# Designing a minibinder for RodA

The target is the rod shape-determining protein RodA from Pseudomonadota.

Target sequence: MSYVAEIFGLQTPTLKLLTLFIVFFGLYGCSQEKQPGLFFKNVKDGDVLSSPINLEFGVEGFELAPSGSIGERVGHHHLLVNCDSIMNGLVIPRDVNHIHFGNGETKGTIELEAGSYLLALQFADGTHRSFGEKMSESTEITVK

Starting binder sequence: QKILKLPEIFTKGPYITIEEFVDYFEENEPDFLEQIKDKIAKKNSKKISNEFIDLYIEYLKSQ

All structures and binding effects described here are computed, not measured.

## The binder's N-terminus and first strand

Q: Trial 1 makes the edit Q1R at the N-terminus of the starting design, our first baseline. What happens?

A: It is predicted to impair binding severely. The binder's Gln1 rests against the target's Gly71 and Glu72 and hydrogen bonds to the Glu72 backbone. Arg1 gives up these contacts and only grazes the target's Glu63. A positive charge might seem suited to nearby glutamates, but the longer side chain forms no salt bridge.

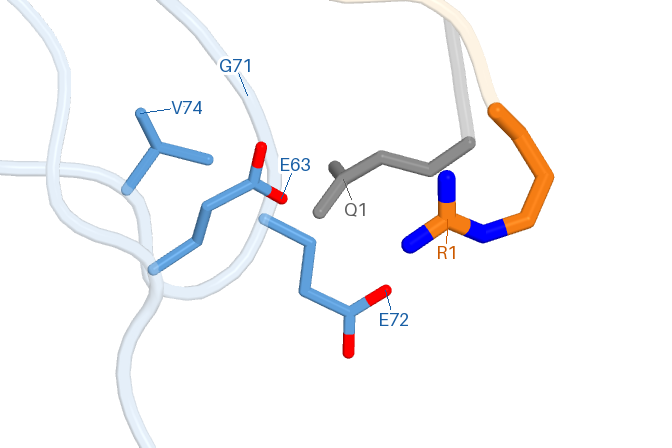
Q1R near target Glu63, Gly71, Glu72 and Val74, with the old side chain in gray, the new one in orange and target residues in blue. Throughout, dashed lines are the polar contacts of just the one model drawn; the description keeps to bonds found in a majority of the models.

Q: How does L6I, in the binder's first strand, fare in trial 2?

A: The edit is computed to be unfavorable. Like Leu6, Ile6 pairs its backbone with the target's Gly68 and packs against Gly68 and Ile70. The losses lie elsewhere: the binder's Thr11, Asn50 and Ile53 lose contacts with the target's Ser67, Gly89 and Thr127, respectively. Branching closer to the backbone may shift how the binder sits.

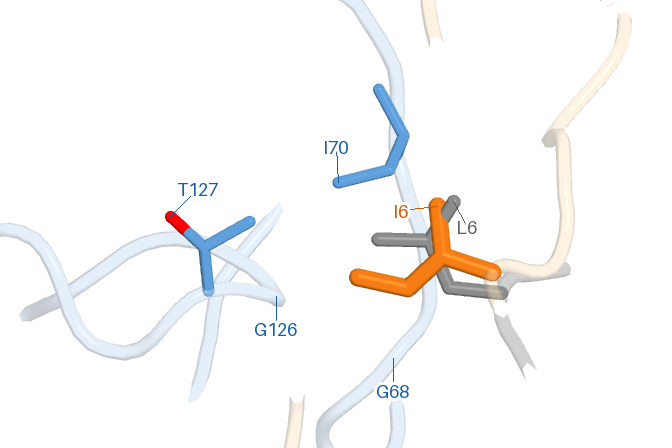
L6I with target Gly68, Ile70, Gly126 and Thr127.

Q: Trial 3 tries L6S at the same position. What is the result?

A: Binding is predicted to be greatly impaired, and the complex has no reliable modelled arrangement. Small, polar serine probably cannot replace leucine's nonpolar cover over the target's Gly68 and Ile70. The baseline keeps Leu6.

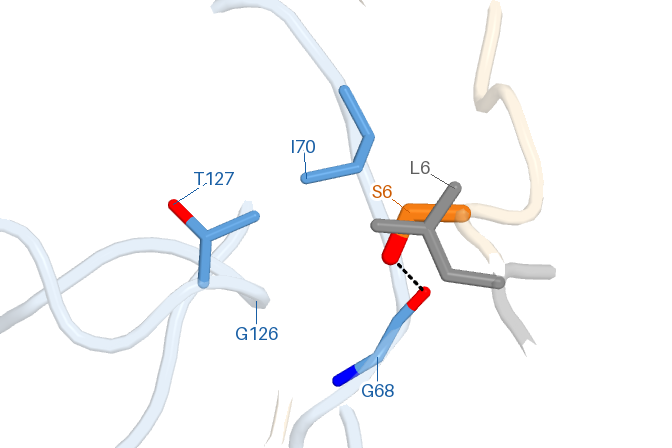
L6S with target Gly68, Ile70, Gly126 and Thr127.

Q: What does L4E, earlier in that strand, do in trial 4?

A: It is computed to be highly unfavorable, leaving the binder's placement uncertain. Leu4 meets the target's Ile70 through a backbone-to-backbone hydrogen bond, which glutamate could also make in principle. The nonpolar side chain may therefore matter indirectly, by holding the strand in position.

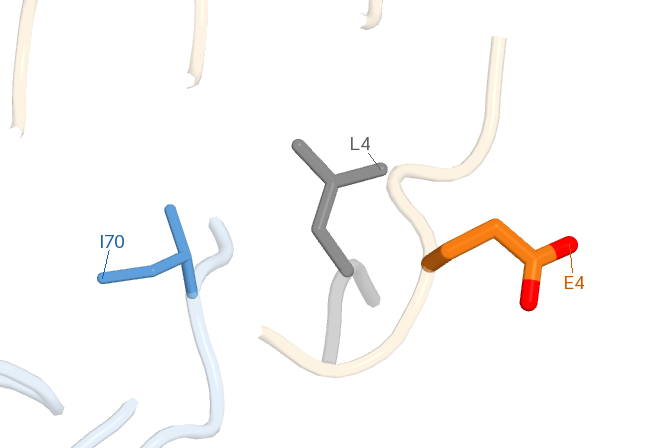
L4E overlaid on the baseline pose, with target Ile70.

Q: Trial 5 introduces an aromatic ring with L6Y. How does it compare with the baseline?

A: L6Y is predicted to impair binding sharply, and no dependable docking emerges. Tyrosine's broad, rigid ring may not fit where Leu6 lies against the target's Gly68 and Ile70.

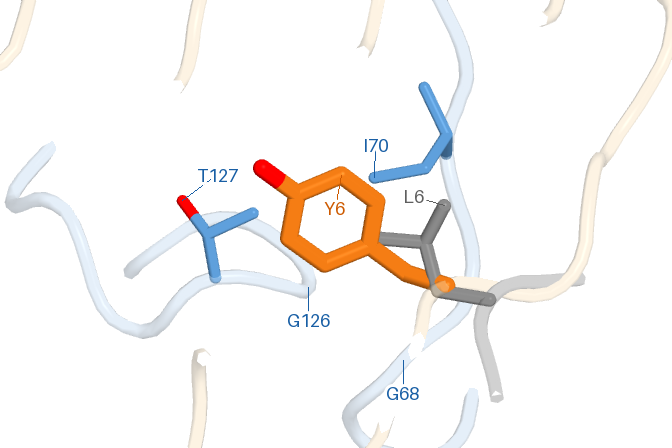
L6Y with target Gly68, Ile70, Gly126 and Thr127.

## The loop after the strand, and helix 3

Q: In trial 6, Y15H exchanges one ring for another in the binder's loop. What follows?

A: The exchange is computed to be unfavorable. Tyr15 leans on the target's Val91, whereas His15 keeps no consistent contact, perhaps because it has less reach. The binder's Thr11 now touches the target's Gly68 and its Pro14 touches Val91, but these gains do not compensate.

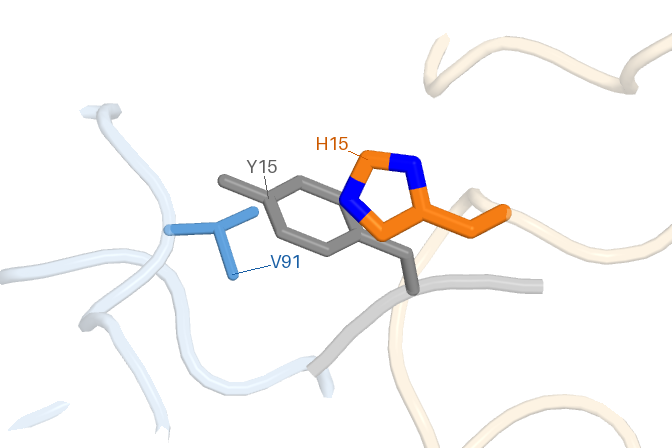
Y15H with target Val91.

Q: Trial 7 moves to the binder's helix 3 with I57L. What is the effect?

A: A large impairment of binding is predicted. Both Ile57 and Leu57 pack against the target's Ile70, so the contacts do not explain the drop. The exact side-chain shape may matter, even between isomers.

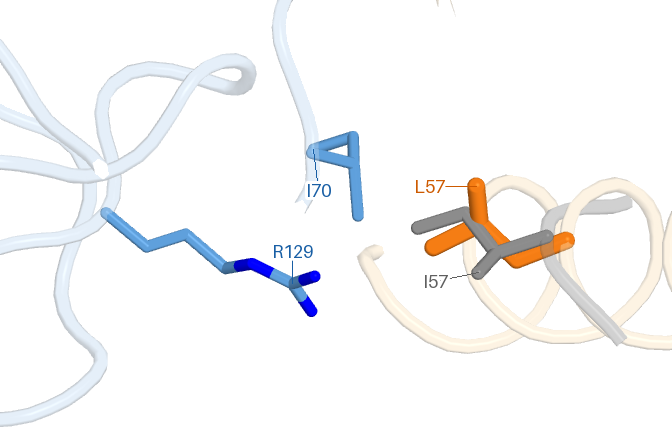
I57L with target Ile70 and Arg129.

Q: Trial 8 reverses a charge on that helix with D54R. How does it fare?

A: The reversal is computed to be strongly unfavorable. The binder's Asp54 forms a salt bridge with the target's Arg129, while Arg54 has no lasting target contact, plausibly because the positive charges repel. The binder's Asn50 also moves its hydrogen bond from the target's Gly89 backbone to Arg129.

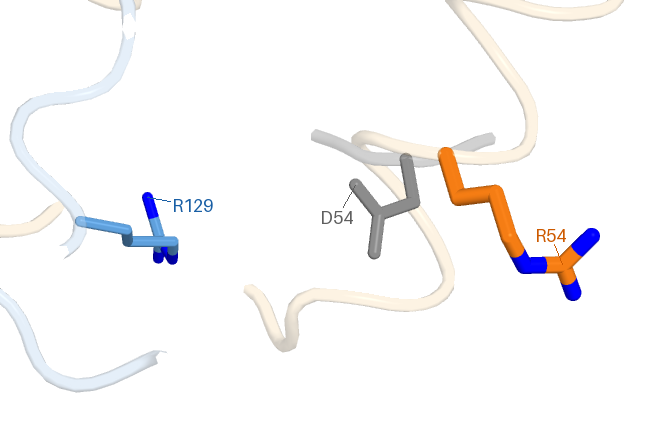
D54R with target Arg129.

Q: What comes of lengthening a helix 3 amide with N50Q in trial 9?

A: It is predicted to impair binding substantially. Gln50 still lies against the target's Arg129 but lacks Asn50's hydrogen bond to the Gly89 backbone. The binder's Ile53 also leaves the target's Thr127, although its Pro14 gains contact with Val91. The extra methylene probably carries the amide out of hydrogen-bonding position.

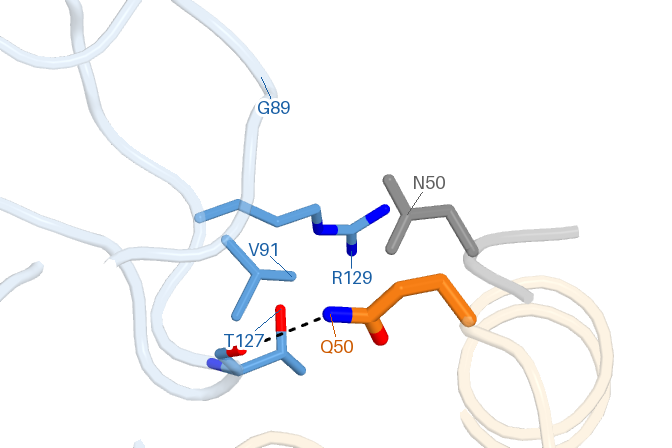
N50Q with target Gly89, Val91, Thr127 and Arg129.

Q: Trial 10 places an acid in the binder's loop with T11E. What happens?

A: This edit is computed to be unfavorable. Thr11 packs against the target's Ser67, Glu11 hydrogen bonds to it instead, and the binder's Pro14 gains contact with the target's Val91. Those changes do not obviously explain the result, though the new bond may not repay the cost of drawing a charge out of water.

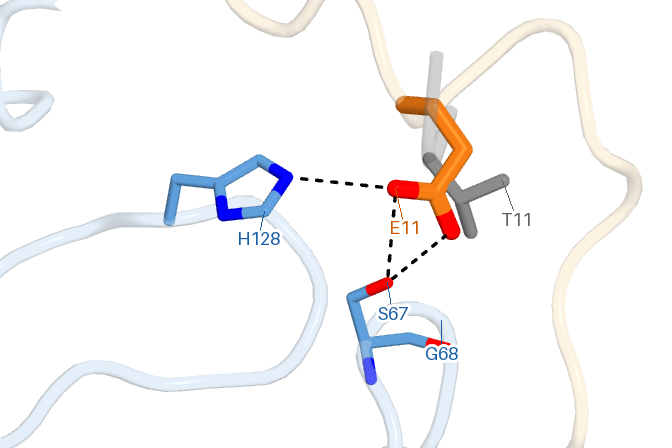
T11E with target Ser67, Gly68 and His128.

## Binder positions around the target's Ile70 and Glu72

Q: Trial 11 returns to the first strand with L4P. What is the outcome?

A: L4P is predicted to impair binding heavily, and the binder cannot be placed with confidence. Proline lacks a backbone NH and restricts the chain's geometry, so it probably disrupts the pairing that Leu4 makes with the target's Ile70.

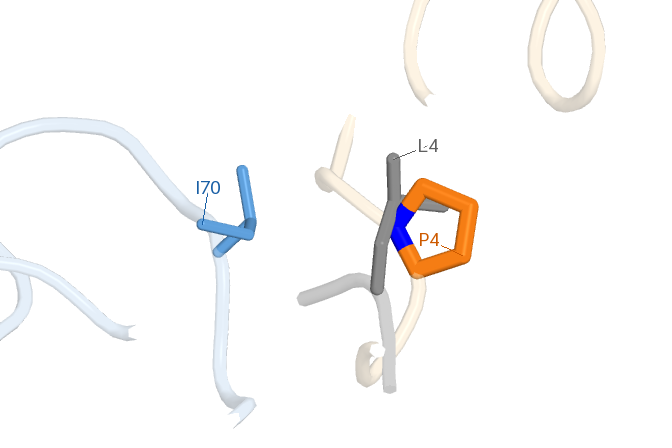
L4P overlaid on the baseline pose, with target Ile70.

Q: How does I57S in helix 3 perform in trial 12?

A: It is computed to be very unfavorable, with no trustworthy bound structure. Serine offers little nonpolar surface to replace Ile57 against the target's Ile70. Taken with the leucine result, this suggests that the position needs both hydrophobic bulk and a particular shape.

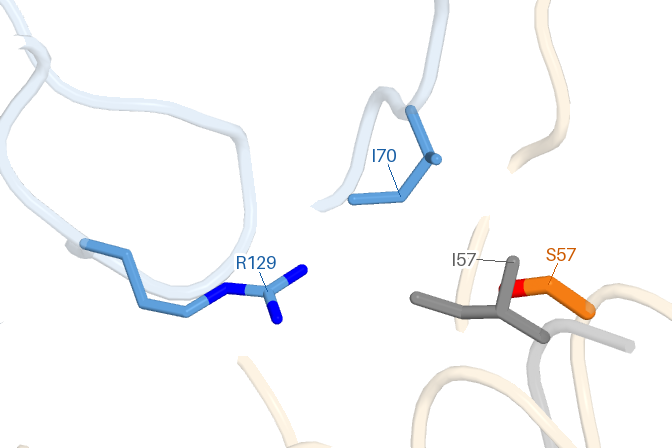
I57S with target Ile70 and Arg129.

Q: Trial 13 puts a positive charge in the first strand with L6K. What does it do?

A: Binding is predicted to be badly impaired, and the binding mode is unresolved. Lysine would bring a charge to the spot where Leu6 covers the target's Gly68 and Ile70. Since isoleucine, serine and tyrosine also fall short, leucine's combination of size, shape and hydrophobicity seems to count.

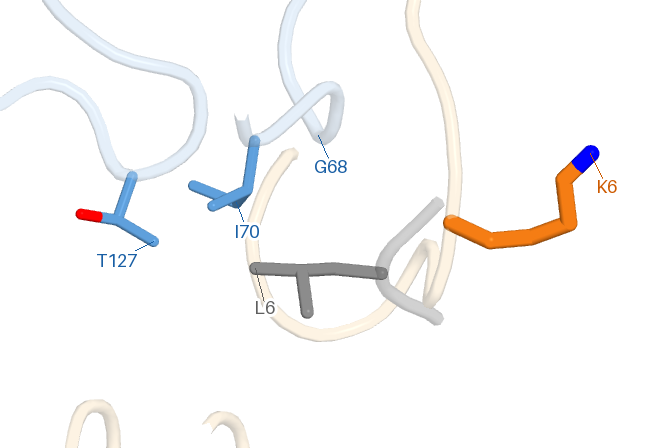
L6K overlaid on the baseline pose, with target Gly68, Ile70 and Thr127.

Q: What is the effect of Q1Y at the N-terminus in trial 14?

A: The edit is computed to be markedly unfavorable. Tyr1 still touches the target's Glu72, but Gln1's packing on Gly71 and its hydrogen bond to the Glu72 backbone are gone. Arginine loses these too, which suggests that glutamine's amide and length suit this site. The baseline remains the starting design.

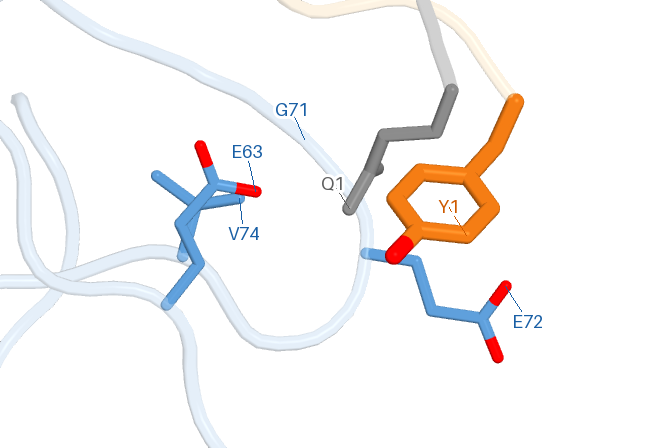
Q1Y with target Glu63, Gly71, Glu72 and Val74.

## Along the binder's loop and first strand

Q: Trial 15 puts a basic residue in the loop with Y15R. How does it fare?

A: It is predicted to improve binding, and it becomes the baseline. Arg15 trades Tyr15's packing on the target's Val91 for a hydrogen bond to the Thr127 backbone, and the binder's Thr11 gains contact with the target's Gly68. Arginine's reach, which histidine lacks, may be worth the cost of sitting near the target's positively charged Arg129.

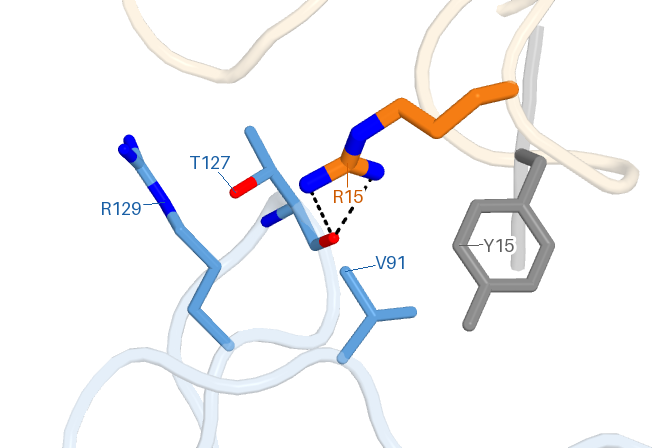
Y15R with target Val91, Thr127 and Arg129.

Q: Trial 16 adds P14G to the baseline carrying Arg15. What results?

A: The addition is computed to be unfavorable, so Pro14 stays. In this baseline Pro14 only brushes the target's Arg94, and Gly14 just skims Val91. However, the binder's Thr11 loses its backbone hydrogen bond to Arg94, and Arg15 exchanges its bond to the target's Thr127 for packing on Val91. Proline's stiffness probably helps position its neighbors.

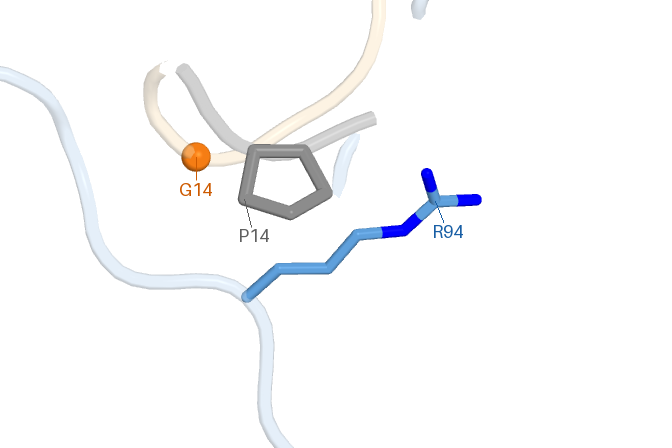
P14G with target Arg94.

Q: In trial 17, L4G removes a side chain from the first strand. What happens?

A: A major impairment of binding is predicted, with no well-defined complex. Glycine is flexible and a poor strand former, so it may loosen the backbone pairing between position 4 and the target's Ile70.

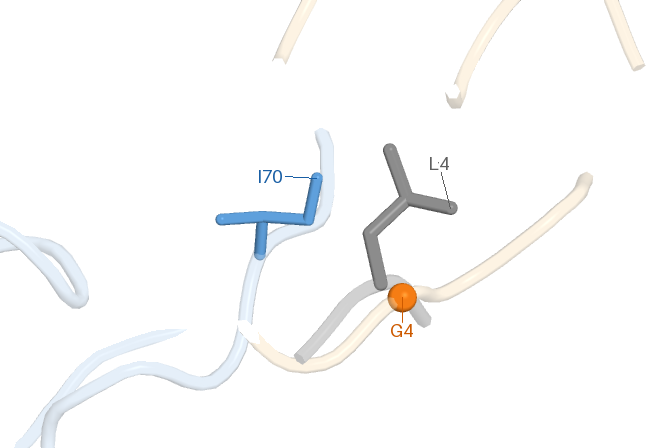
L4G with target Ile70.

Q: What does G13W, in the binder's loop, do in trial 18?

A: It is computed to be favorable and joins Y15R in the baseline. Gly13 has only a glancing contact with the target's Arg94. Trp13 packs against His78, Arg94, His100 and His128 and hydrogen bonds to the Ile92 backbone. Its indole offers a broad face for histidine and arginine side chains, plus an NH donor, and so appears to fill a site that glycine leaves empty.

The binder's Arg15 also gains packing on the target's Val91. These gains apparently outweigh the loss of packing by the binder's Leu6 and Thr11 on the target's Gly68, and of Thr11's backbone bond to Arg94.

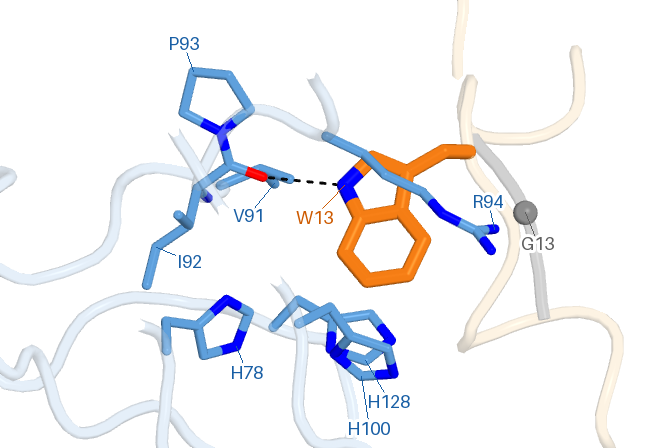
G13W with target His78, Val91, Ile92, Pro93, Arg94, His100 and His128.

Q: Trial 19 makes the edit L4I in the first strand. How does it compare with the baseline?

A: L4I is predicted to improve binding and is carried forward. Ile4 makes the same backbone hydrogen bond with the target's Ile70 as Leu4, so the contacts do not account for the gain. Isoleucine is nonpolar and favors strand geometry, and it may steady the pairing where glutamate, proline and glycine do not. The same swap is computed to be unfavorable at position 6, where the side chain itself must fit against the target.

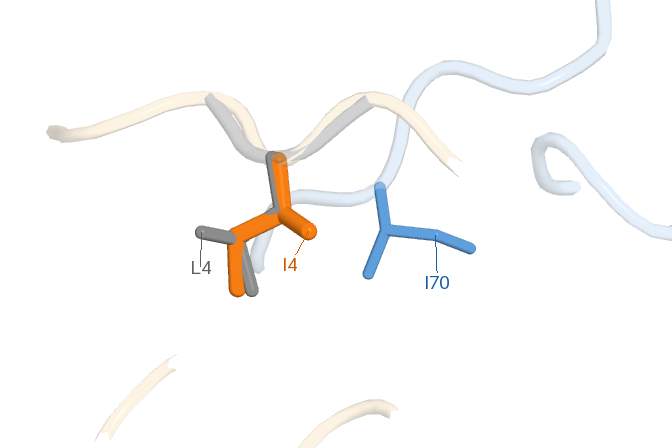
L4I with target Ile70.

## What RodA wants from a binder

The best design combines L4I, G13W and Y15R. It is predicted to bind far better than the starting design, and its interface is modelled with confidence.

Final binder sequence: QKIIKLPEIFTKWPRITIEEFVDYFEENEPDFLEQIKDKIAKKNSKKISNEFIDLYIEYLKSQ

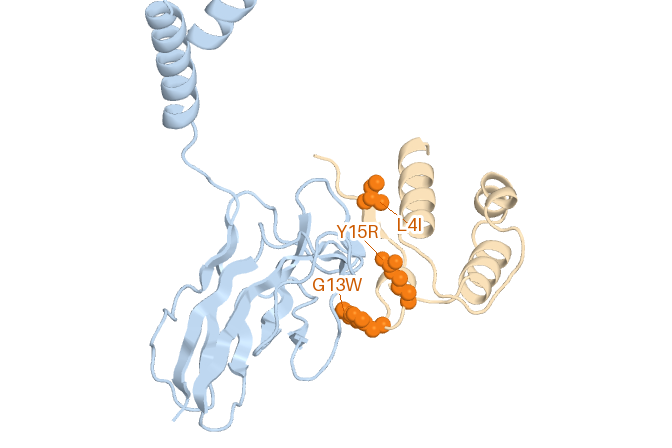
The whole final complex, with the target in pale blue, the binder in pale orange and the side chains that differ from the start as orange spheres.

The predictions favor a binder strand whose backbone pairs with the target's Gly68 and Ile70, with strand-forming isoleucine at position 4. They favor Leu6 and Ile57 as closely fitted nonpolar partners for the target's Ile70.

In the binder's loop, they favor a large aromatic residue, Trp13, among the target's His78, Arg94, His100 and His128, next to a rigid Pro14. Threonine is preferred to glutamate at position 11, and in the final model it contacts His128. Arginine is preferred at position 15, where it ends up against the target's Val91, without its earlier hydrogen bond to Thr127.

The favored polar contacts are specific: the binder's Gln1 to the target's Glu72 backbone, Asn50 to the Gly89 backbone, and acidic Asp54 to Arg129.

The predictions argue against charge, proline or glycine at position 4, a positive charge at position 54, and larger residues at positions 1 and 50. At positions 6 and 57, they disfavor polar replacements and even a swap between leucine and isoleucine.